Mutating a nanobody against an Mtc1 family protein

The target is an Mtc1 family protein from Actinomycetota, possibly a single domain of it: MAWEWRFEKADGSATEPPQDPGDFGTQGDAESWIGEIWPELLDGGIDQVTLLEDGSKVYGPMSLHSAVED

The starting nanobody, numbered sequentially along its chain, is: EVQLVESGGGLVQPGGSLTLSCAASGFTSSAIYMAWYRQAPGKKRELVAGIRSGGSTDYADSVKGRFTISRDNAKNSVYLQMNSLRAEDTAVYYCAAVTIDRYEGGYLVHYWGQGTLVTVSS

Predicted structure:
């Protein structure tokens, strides 16, 4: 099972992140990574992310802007 | 309702130690990241230490080697052991948690406690 993030602009178009995380072995690992680096993703121009498992959407788009507003 | 409640703050002499505790309740999903932040008078809030659900930790350079973050997943609690305290560590310390709400397509939620004051003074 390969868990990976799709990095997107606000309109949903795919973009490249400032850091390439590769894929993750578990959903929890993928989510933990996002929880640590989301400010850097925002600074790099990423507005939202979508979680994929073996290429299939699990959830998203998840806005990184919502973490700032609590 | 999610609540983060800090405790353990107080007055301590330079070189002393304190342990901060944060009890979290009411989460509907697991916290993926828990952290301690601090804000001194007239300064911006800054990250002090963070811990991921897998146990990996981060520390601000200014506290590395002196502070230790730990987490009790069964109690949904996070702790900050502060040793060799300095006057510069005086601040309000805030517990924070980041969760992913997986319902309805997922989003990040950031929770904050109300803070506990640590004063390091002779």
């Amino acid at each position: 099972m390969a868990w990976e993030w799709r990095f997107e602009k606000a309109d949903g178009s795919a973009t490249e992140p400032p850091q390439d995380p590769g894929d993750f072995g578990t959903q929890g690992d993928a989510e933990s990574w996002i929880g640590e680096i989301w400010p850097e993703l925002l600074d790099g121009g990423i507005d939202q992310v979508t979680l994929l498992e073996d290429g299939s959407k699990v959830y998203g788009p998840m806005s990184l802007h919502s973490a700032v507003e609590d | 309702e999610v609540q983060l409640v800090e405790s353990g703050g107080g007055l301590v002499q330079p070189g002393g130690s304190l342990t901060l505790s944060c009890a979290a309740s009411g989460f509907t999903s697991s916290a993926i990241y828990m952290a301690w932040y601090r804000q001194a008078p007239g300064k911006k809030r800054e990250l002090v230490a963070g811990i991921r659900s897998g146990g990996s930790t981060d520390y601000a350079d200014s506290v590395k080697g002196r502070f230790t973050i730990s987490r009790d997943n069964a109690k949904n609690s996070v702790y900050l052991q502060m040793n060799s305290l300095r006057a510069e560590d005086t601040a309000v310390y805030y517990c924070a948690a980041v969760t992913i709400d997986r319902y309805e397509g997922g989003y990040l939620v950031h929770y904050w406690g109300q803070g506990t004051l640590v004063t390091v003074s002779s």

All the structures and binding effects described here are predicted by computation, and none has been measured.

We begin with R52H+Y107F, and the modelled interaction gets weaker. In the starting design, R52 in CDR2 rests against the target's E36, while Y107 in CDR3 only grazes the target's M62. The variant cannot be placed reliably, so there are no new contacts to inspect. A shorter, mostly neutral histidine may suit an acidic neighbour less well than arginine does.

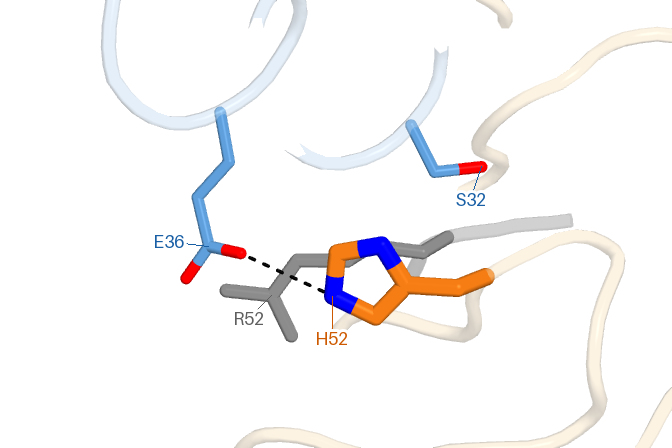
R52H is shown near target S32 and E36, with the old side chain gray, the new one orange and the target's residues blue. The close-ups each come from a single predicted structure, whose polar contacts are dashed; a bond that most other predictions lack is treated as absent in the text.

With D58R+G105R, the modelled interaction becomes far stronger. D58 in CDR2 has no steady partner, but arginine there forms salt bridges with the target's E36 and E40, bringing positive charge to an acidic helix. In CDR3, R105 keeps the glycine's backbone hydrogen bond to target G60 and adds packing against G60 and P61. The binder's I32, Y33 and R52 also gain contacts, with target S32, G35 and W33 respectively. We cannot divide the credit between the mutations, and both are carried forward.

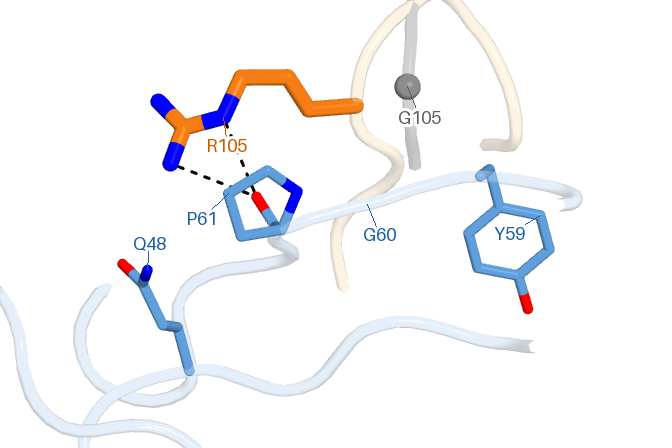
G105R is shown with target Q48, Y59, G60 and P61.

On that background, S53D+R105K leaves the modelled interaction about the same. Aspartate at 53 keeps the backbone hydrogen bond with the target's S32 but loses the serine's additional hydrogen bond there, which therefore looks dispensable. Lysine, long and positive like arginine, makes the same contacts with target G60 and P61. Neither mutation is kept.

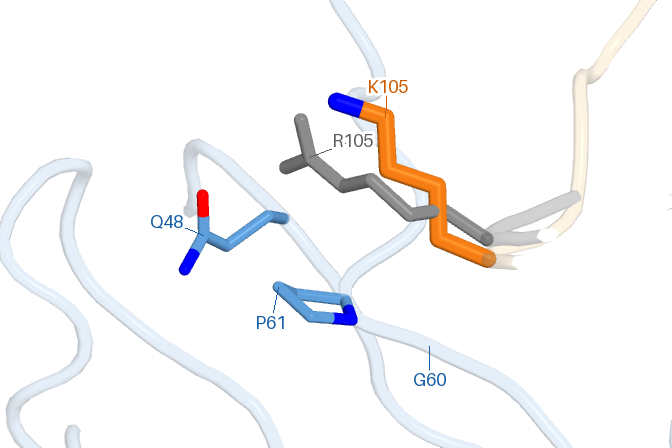
R105K is shown beside target Q48, G60 and P61.

Next comes G106L+H110F, with essentially no change in the modelled interaction. Leucine packs against the target's Y59 and M62, which the glycine hardly reaches. Position 110 leaves target W38 to lie against E69 and make backbone hydrogen bonds with V68 and D70. Meanwhile, the binder's R102 comes off target Y59, and R105 loses its hydrogen bond to target G60. Gains and losses may cancel, and we keep the best design so far.

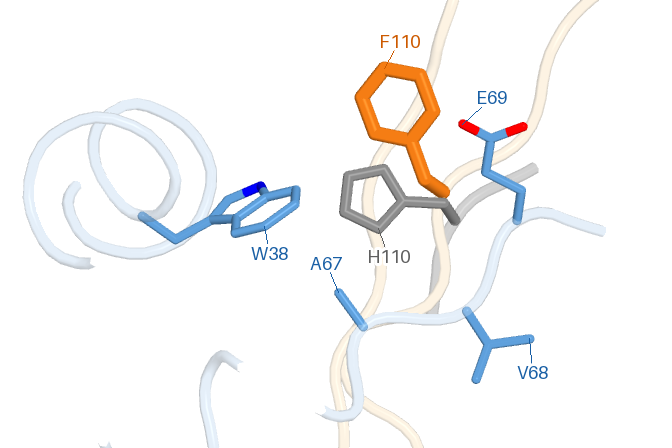
H110F is shown with target W38, A67, V68 and E69.

Y107R+H110E makes the modelled interaction stronger. The direct contacts change little: R107 skims the target's M62 and S66, as tyrosine does, and now E69 too, while E110 sits against target W38 like the histidine before it. The clearer difference is at the binder's L108, which gains packing on target L64 and hydrogen bonds involving the backbone with S66 and A67. Perhaps the pair helps this part of CDR3 settle into place. Both mutations join the best design so far.

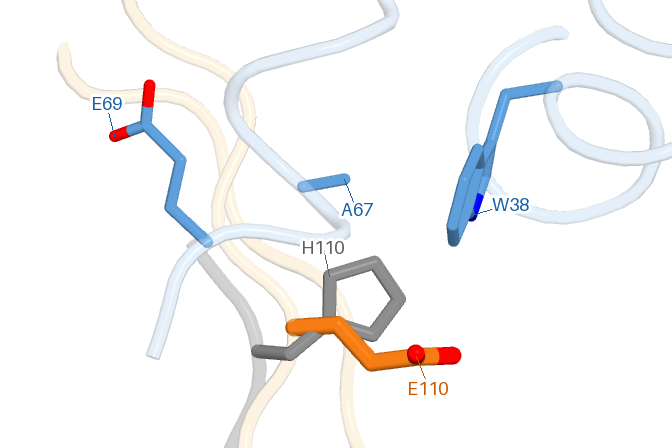
H110E is shown near target W38, A67 and E69.

When we move to R105K+L108N, the modelled interaction gets far weaker. No dependable pose emerges, so we reason from the old contacts. L108 nestles among the target's W38, M62, L64 and A67, a hydrophobic patch that should suit a polar asparagine poorly. Since R105K is tolerated in an earlier pairing, L108N is the likelier cause.

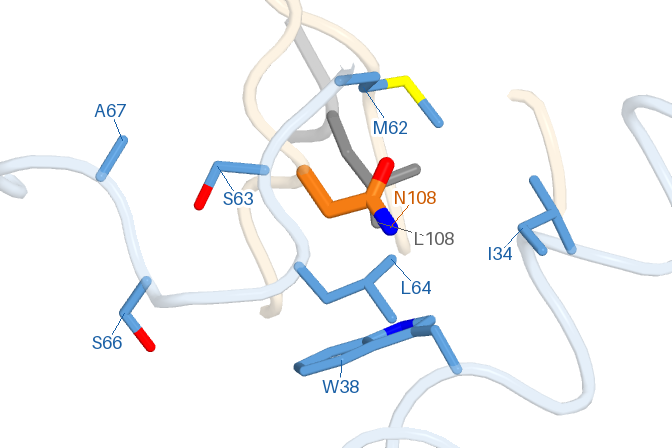
L108N is shown among target I34, W38, M62, L64 and A67.

R107L+L108V also weakens the modelled interaction greatly. Position 107 still makes only glancing contact. Valine at 108 keeps the target's W38, M62 and A67, but loses L64 and the hydrogen bonds with S66 and A67, and the binder's R105 lets go of target G60 and P61. Being hydrophobic may not be enough at 108, since valine is shorter than leucine and branches closer to the backbone.

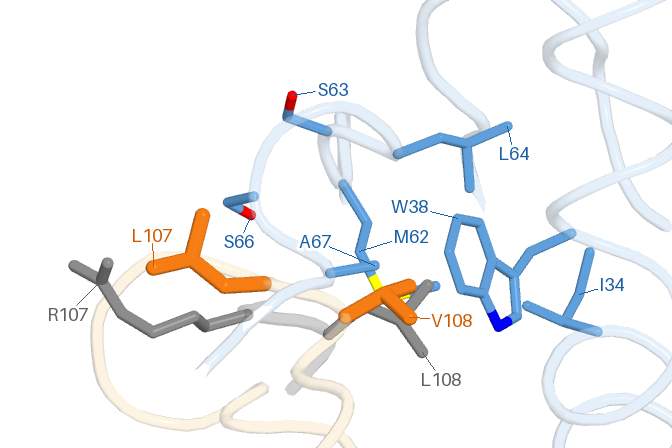
R107L+L108V is shown with target W38, M62, S63, L64, S66 and A67.

For L108Y+E110M, the result is a much weaker modelled interaction. Methionine preserves the contact with target W38. Tyrosine holds on to the target's M62 and L64 and reaches I34 and V49, but gives up W38, S66 and A67. The binder's R52 gains packing on target E36, while R105 again leaves target G60 and P61. One reading is that the large ring fits only by displacing the loop around it.

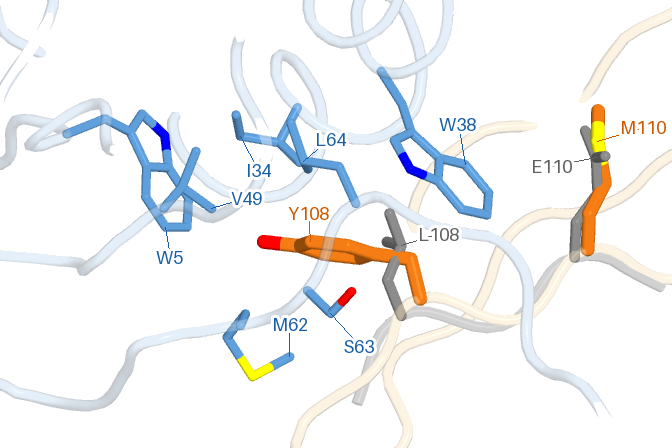
L108Y+E110M is shown with target I34, W38, V49, M62 and L64.

Turning to CDR1 and CDR2, I32Y+R52M makes the modelled interaction far weaker. The binder's I32 lies against target E31 and G35 and has a backbone hydrogen bond with target S32, whereas tyrosine merely brushes that serine. Methionine at 52 keeps the packing on target S32 and W33 but has no charge for the salt bridge with E36. Farther away, the binder's I100 gains target W5, and L108 loses its packing on target L64 and its hydrogen bonds. Either mutation could be responsible.

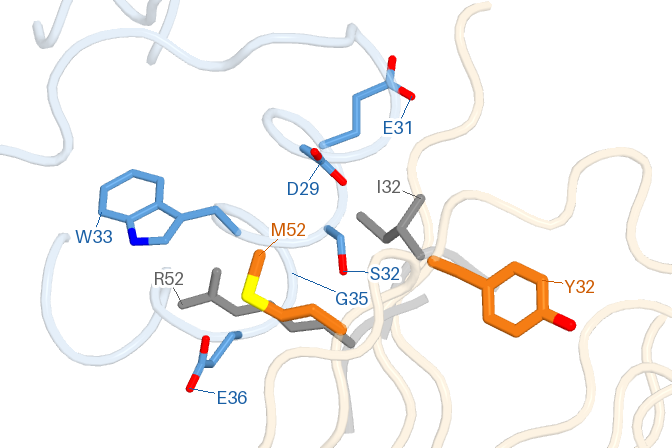
I32Y+R52M is shown with target E31, S32, W33, G35 and E36.

The modelled interaction holds roughly steady with G54T+R105I. Threonine adds packing on the target's D29, though the binder's I32 and S53 lose their hydrogen bonds with target S32. Isoleucine at 105 keeps both the backbone bond and the packing with target G60, losing only P61. This suggests that 105 does not need a positive charge. The best design so far is unchanged.

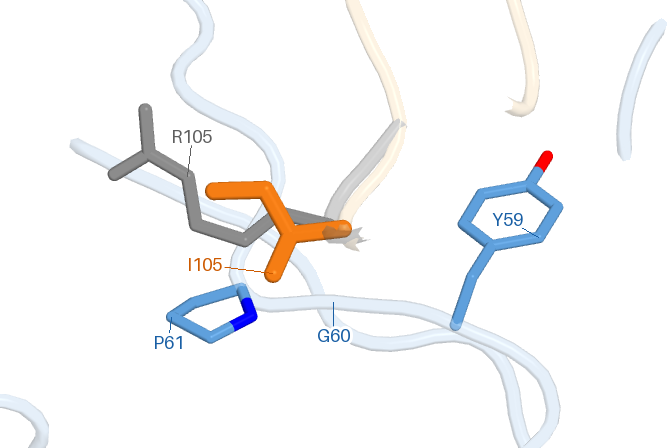
R105I is shown beside target Y59, G60 and P61.

Now take R105P+R107Y, where the modelled interaction weakens sharply. Tyrosine, back at 107, packs against the target's S66. Proline loses the backbone hydrogen bond with target G60 and keeps only a faint contact with P61. It has no amide hydrogen to donate and it restricts the backbone, so it may distort the loop, though removing R107 could contribute as well.

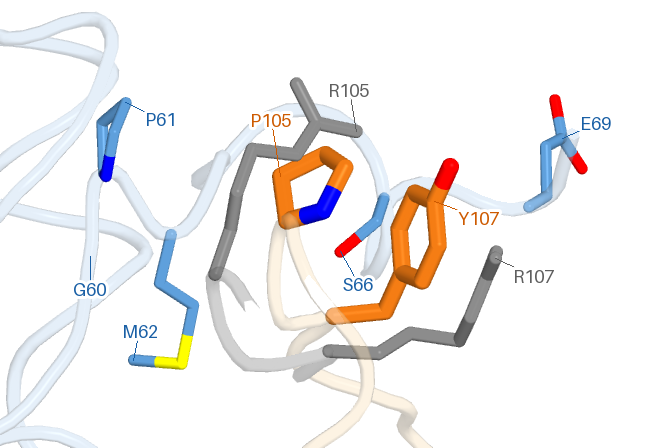
R105P+R107Y is shown with target G60, P61, M62, S66 and E69.

R52L+R102I gives a far weaker modelled interaction. In the best design so far, R52 forms a salt bridge with the target's E36, and R102 forms one with target E31 while leaning on Y59. The variant's position on the target is uncertain, but neither leucine nor isoleucine can pair with a glutamate, so the loss of complementary charge is a plausible explanation.

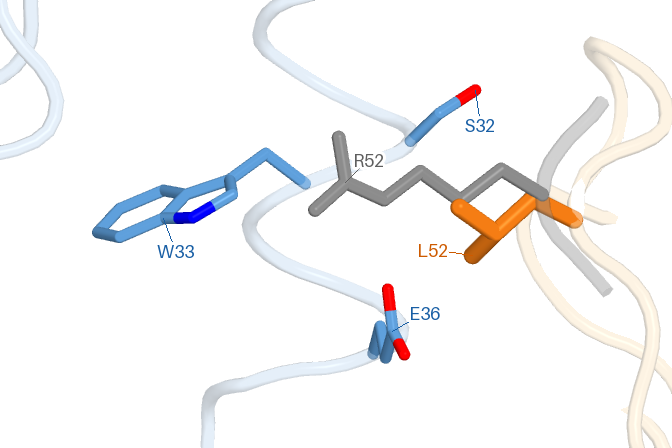
R52L is shown near target S32, W33 and E36.

With I100R+R107S, the modelled interaction again gets much weaker. Serine at 107 stays at the margin. Arginine at 100 keeps the isoleucine's packing on the target's Y59 and M62 and forms a salt bridge with E31. However, the binder's R102 loses both of its partners, target E31 and Y59, and R105 loses its bond to target G60. The new arginine seems to displace a neighbour, so the salt bridge simply changes hands.

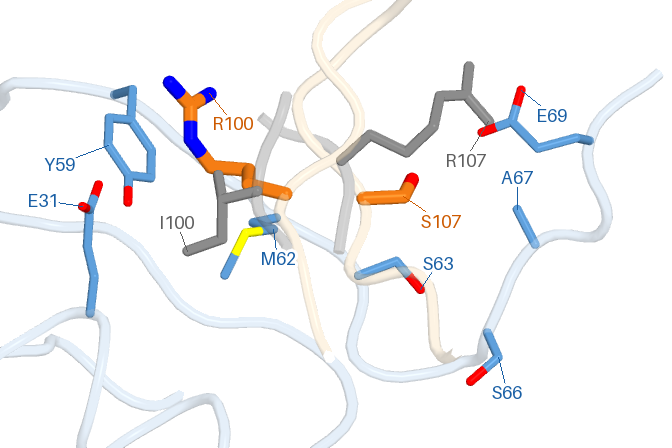
I100R+R107S is shown with target E31, Y59, M62, S63, S66 and E69.

V109R+E110F makes no appreciable difference to the modelled interaction. Position 109 exchanges a passing contact with the target's A67 for one with D70. Phenylalanine at 110 stays against target W38 and adds A67. Apparently an aromatic ring can serve here about as well as glutamate, and the pair is not carried forward.

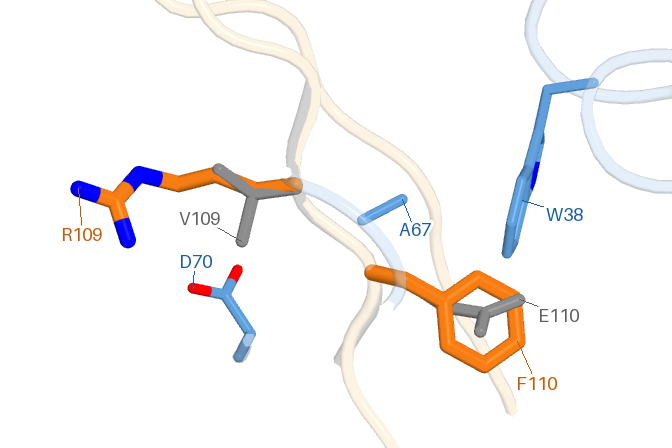
V109R+E110F is shown with target W38, A67 and D70.

Under R52K+E110Y, the modelled interaction is far weaker. Tyrosine keeps the packing on the target's W38 and adds a hydrogen bond to it. Lysine still forms a salt bridge with target E36 and touches S32, but its other packing moves from W33 to E36. Around it, the binder's R58 loses its bridge to target E36, and the binder's I32 and V98 both lose target G35. Arginine's longer reach and broad, flat tip may organize this region in a way lysine cannot, although the tyrosine may share the blame.

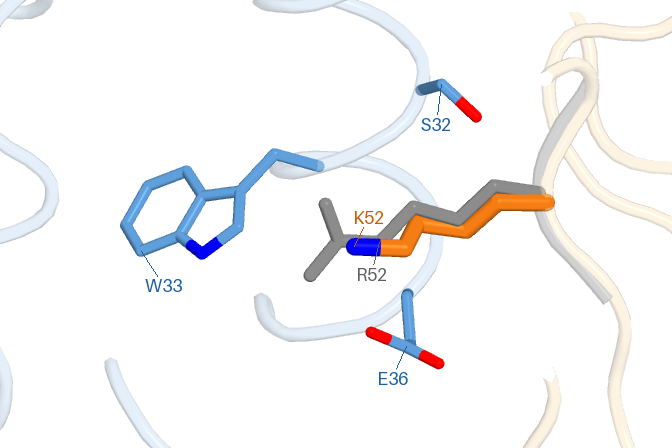
R52K is shown beside target S32, W33 and E36.

I32S+R52F weakens the modelled interaction by a wide margin, and the complex has no trustworthy arrangement to examine. Serine offers much less surface than isoleucine to lay against the target's E31 and G35, and phenylalanine cannot replace the salt bridge with target E36. Both changes could loosen the predicted hold on this helix.

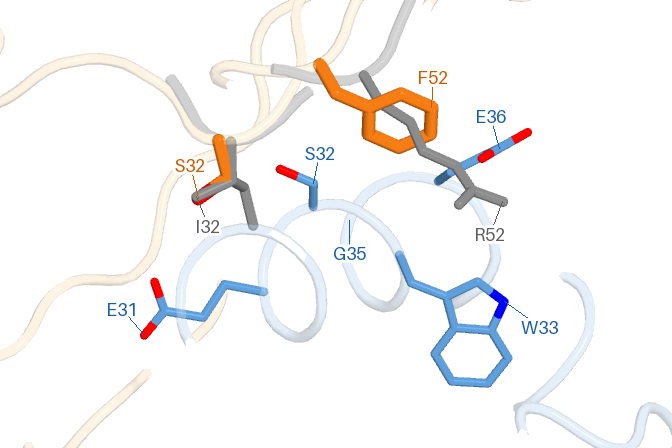
I32S+R52F is shown with target E31, S32, W33, G35 and E36.

After R105M+G106I, the modelled interaction is about where it was. Methionine makes no lasting contact, so the link from 105 to the target's G60 and P61 disappears. Isoleucine at 106 packs against target Y59 and M62, where glycine offers little, while the binder's R102 comes off that tyrosine. As with leucine at 106, new packing may offset the losses nearby. Neither mutation is kept.

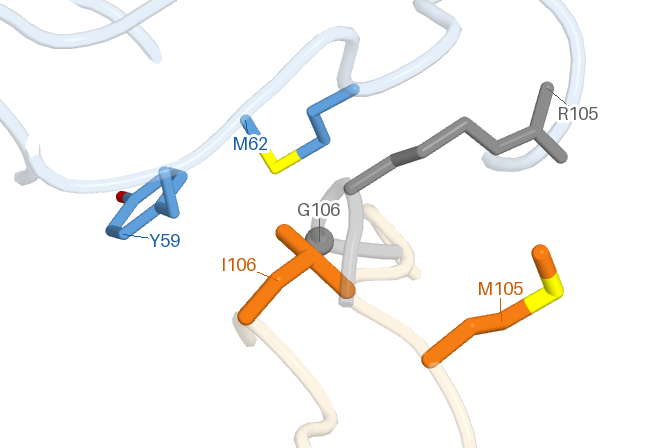
R105M+G106I is shown with target Y59 and M62, with the old binder laid onto the new pose.

The best design overall is therefore D58R+G105R+Y107R+H110E. Its modelled interaction is far stronger than that of the starting design, and its interface is predicted with confidence.

Its sequence is: EVQLVESGGGLVQPGGSLTLSCAASGFTSSAIYMAWYRQAPGKKRELVAGIRSGGSTRYADSVKGRFTISRDNAKNSVYLQMNSLRAEDTAVYYCAAVTIDRYERGRLVEYWGQGTLVTVSS

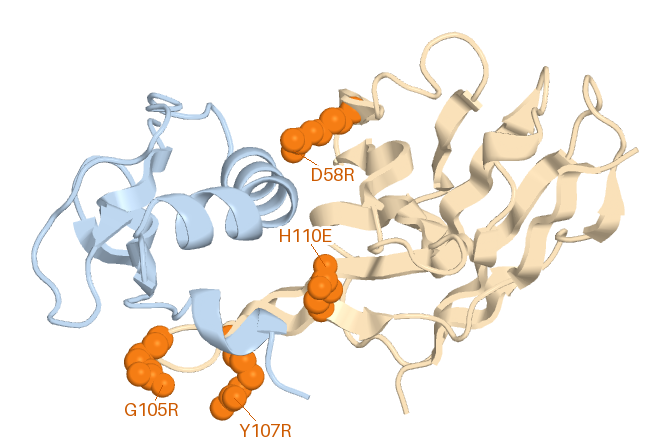
The whole final complex is shown with the target pale blue, the binder pale orange and the side chains that differ from the start as orange spheres.

So what does this target want from a binder? Along its acidic helical face, the predictions favor arginines: binder R52 pairs with target E36, R58 with target E36 and E40, and R102 with target E31. The binder's I32, Y33 and V98 pack around target G35, and I100 lies across target E31, Y59 and M62. At the target's hydrophobic patch of W38, M62, L64 and A67, they favor leucine at binder position 108 over a polar, shorter or bulkier side chain.

The predictions leave more freedom at binder positions 105, 106 and 110, although R105, and R107 together with E110, belong to the favored combination. They argue against replacing R52, even with lysine, against changing I32 or L108, and against proline at 105 or a competing arginine at 100. Because the mutations come in pairs, each of these preferences is an inference. Throughout, a new contact has to be weighed against what the neighbouring residues give up.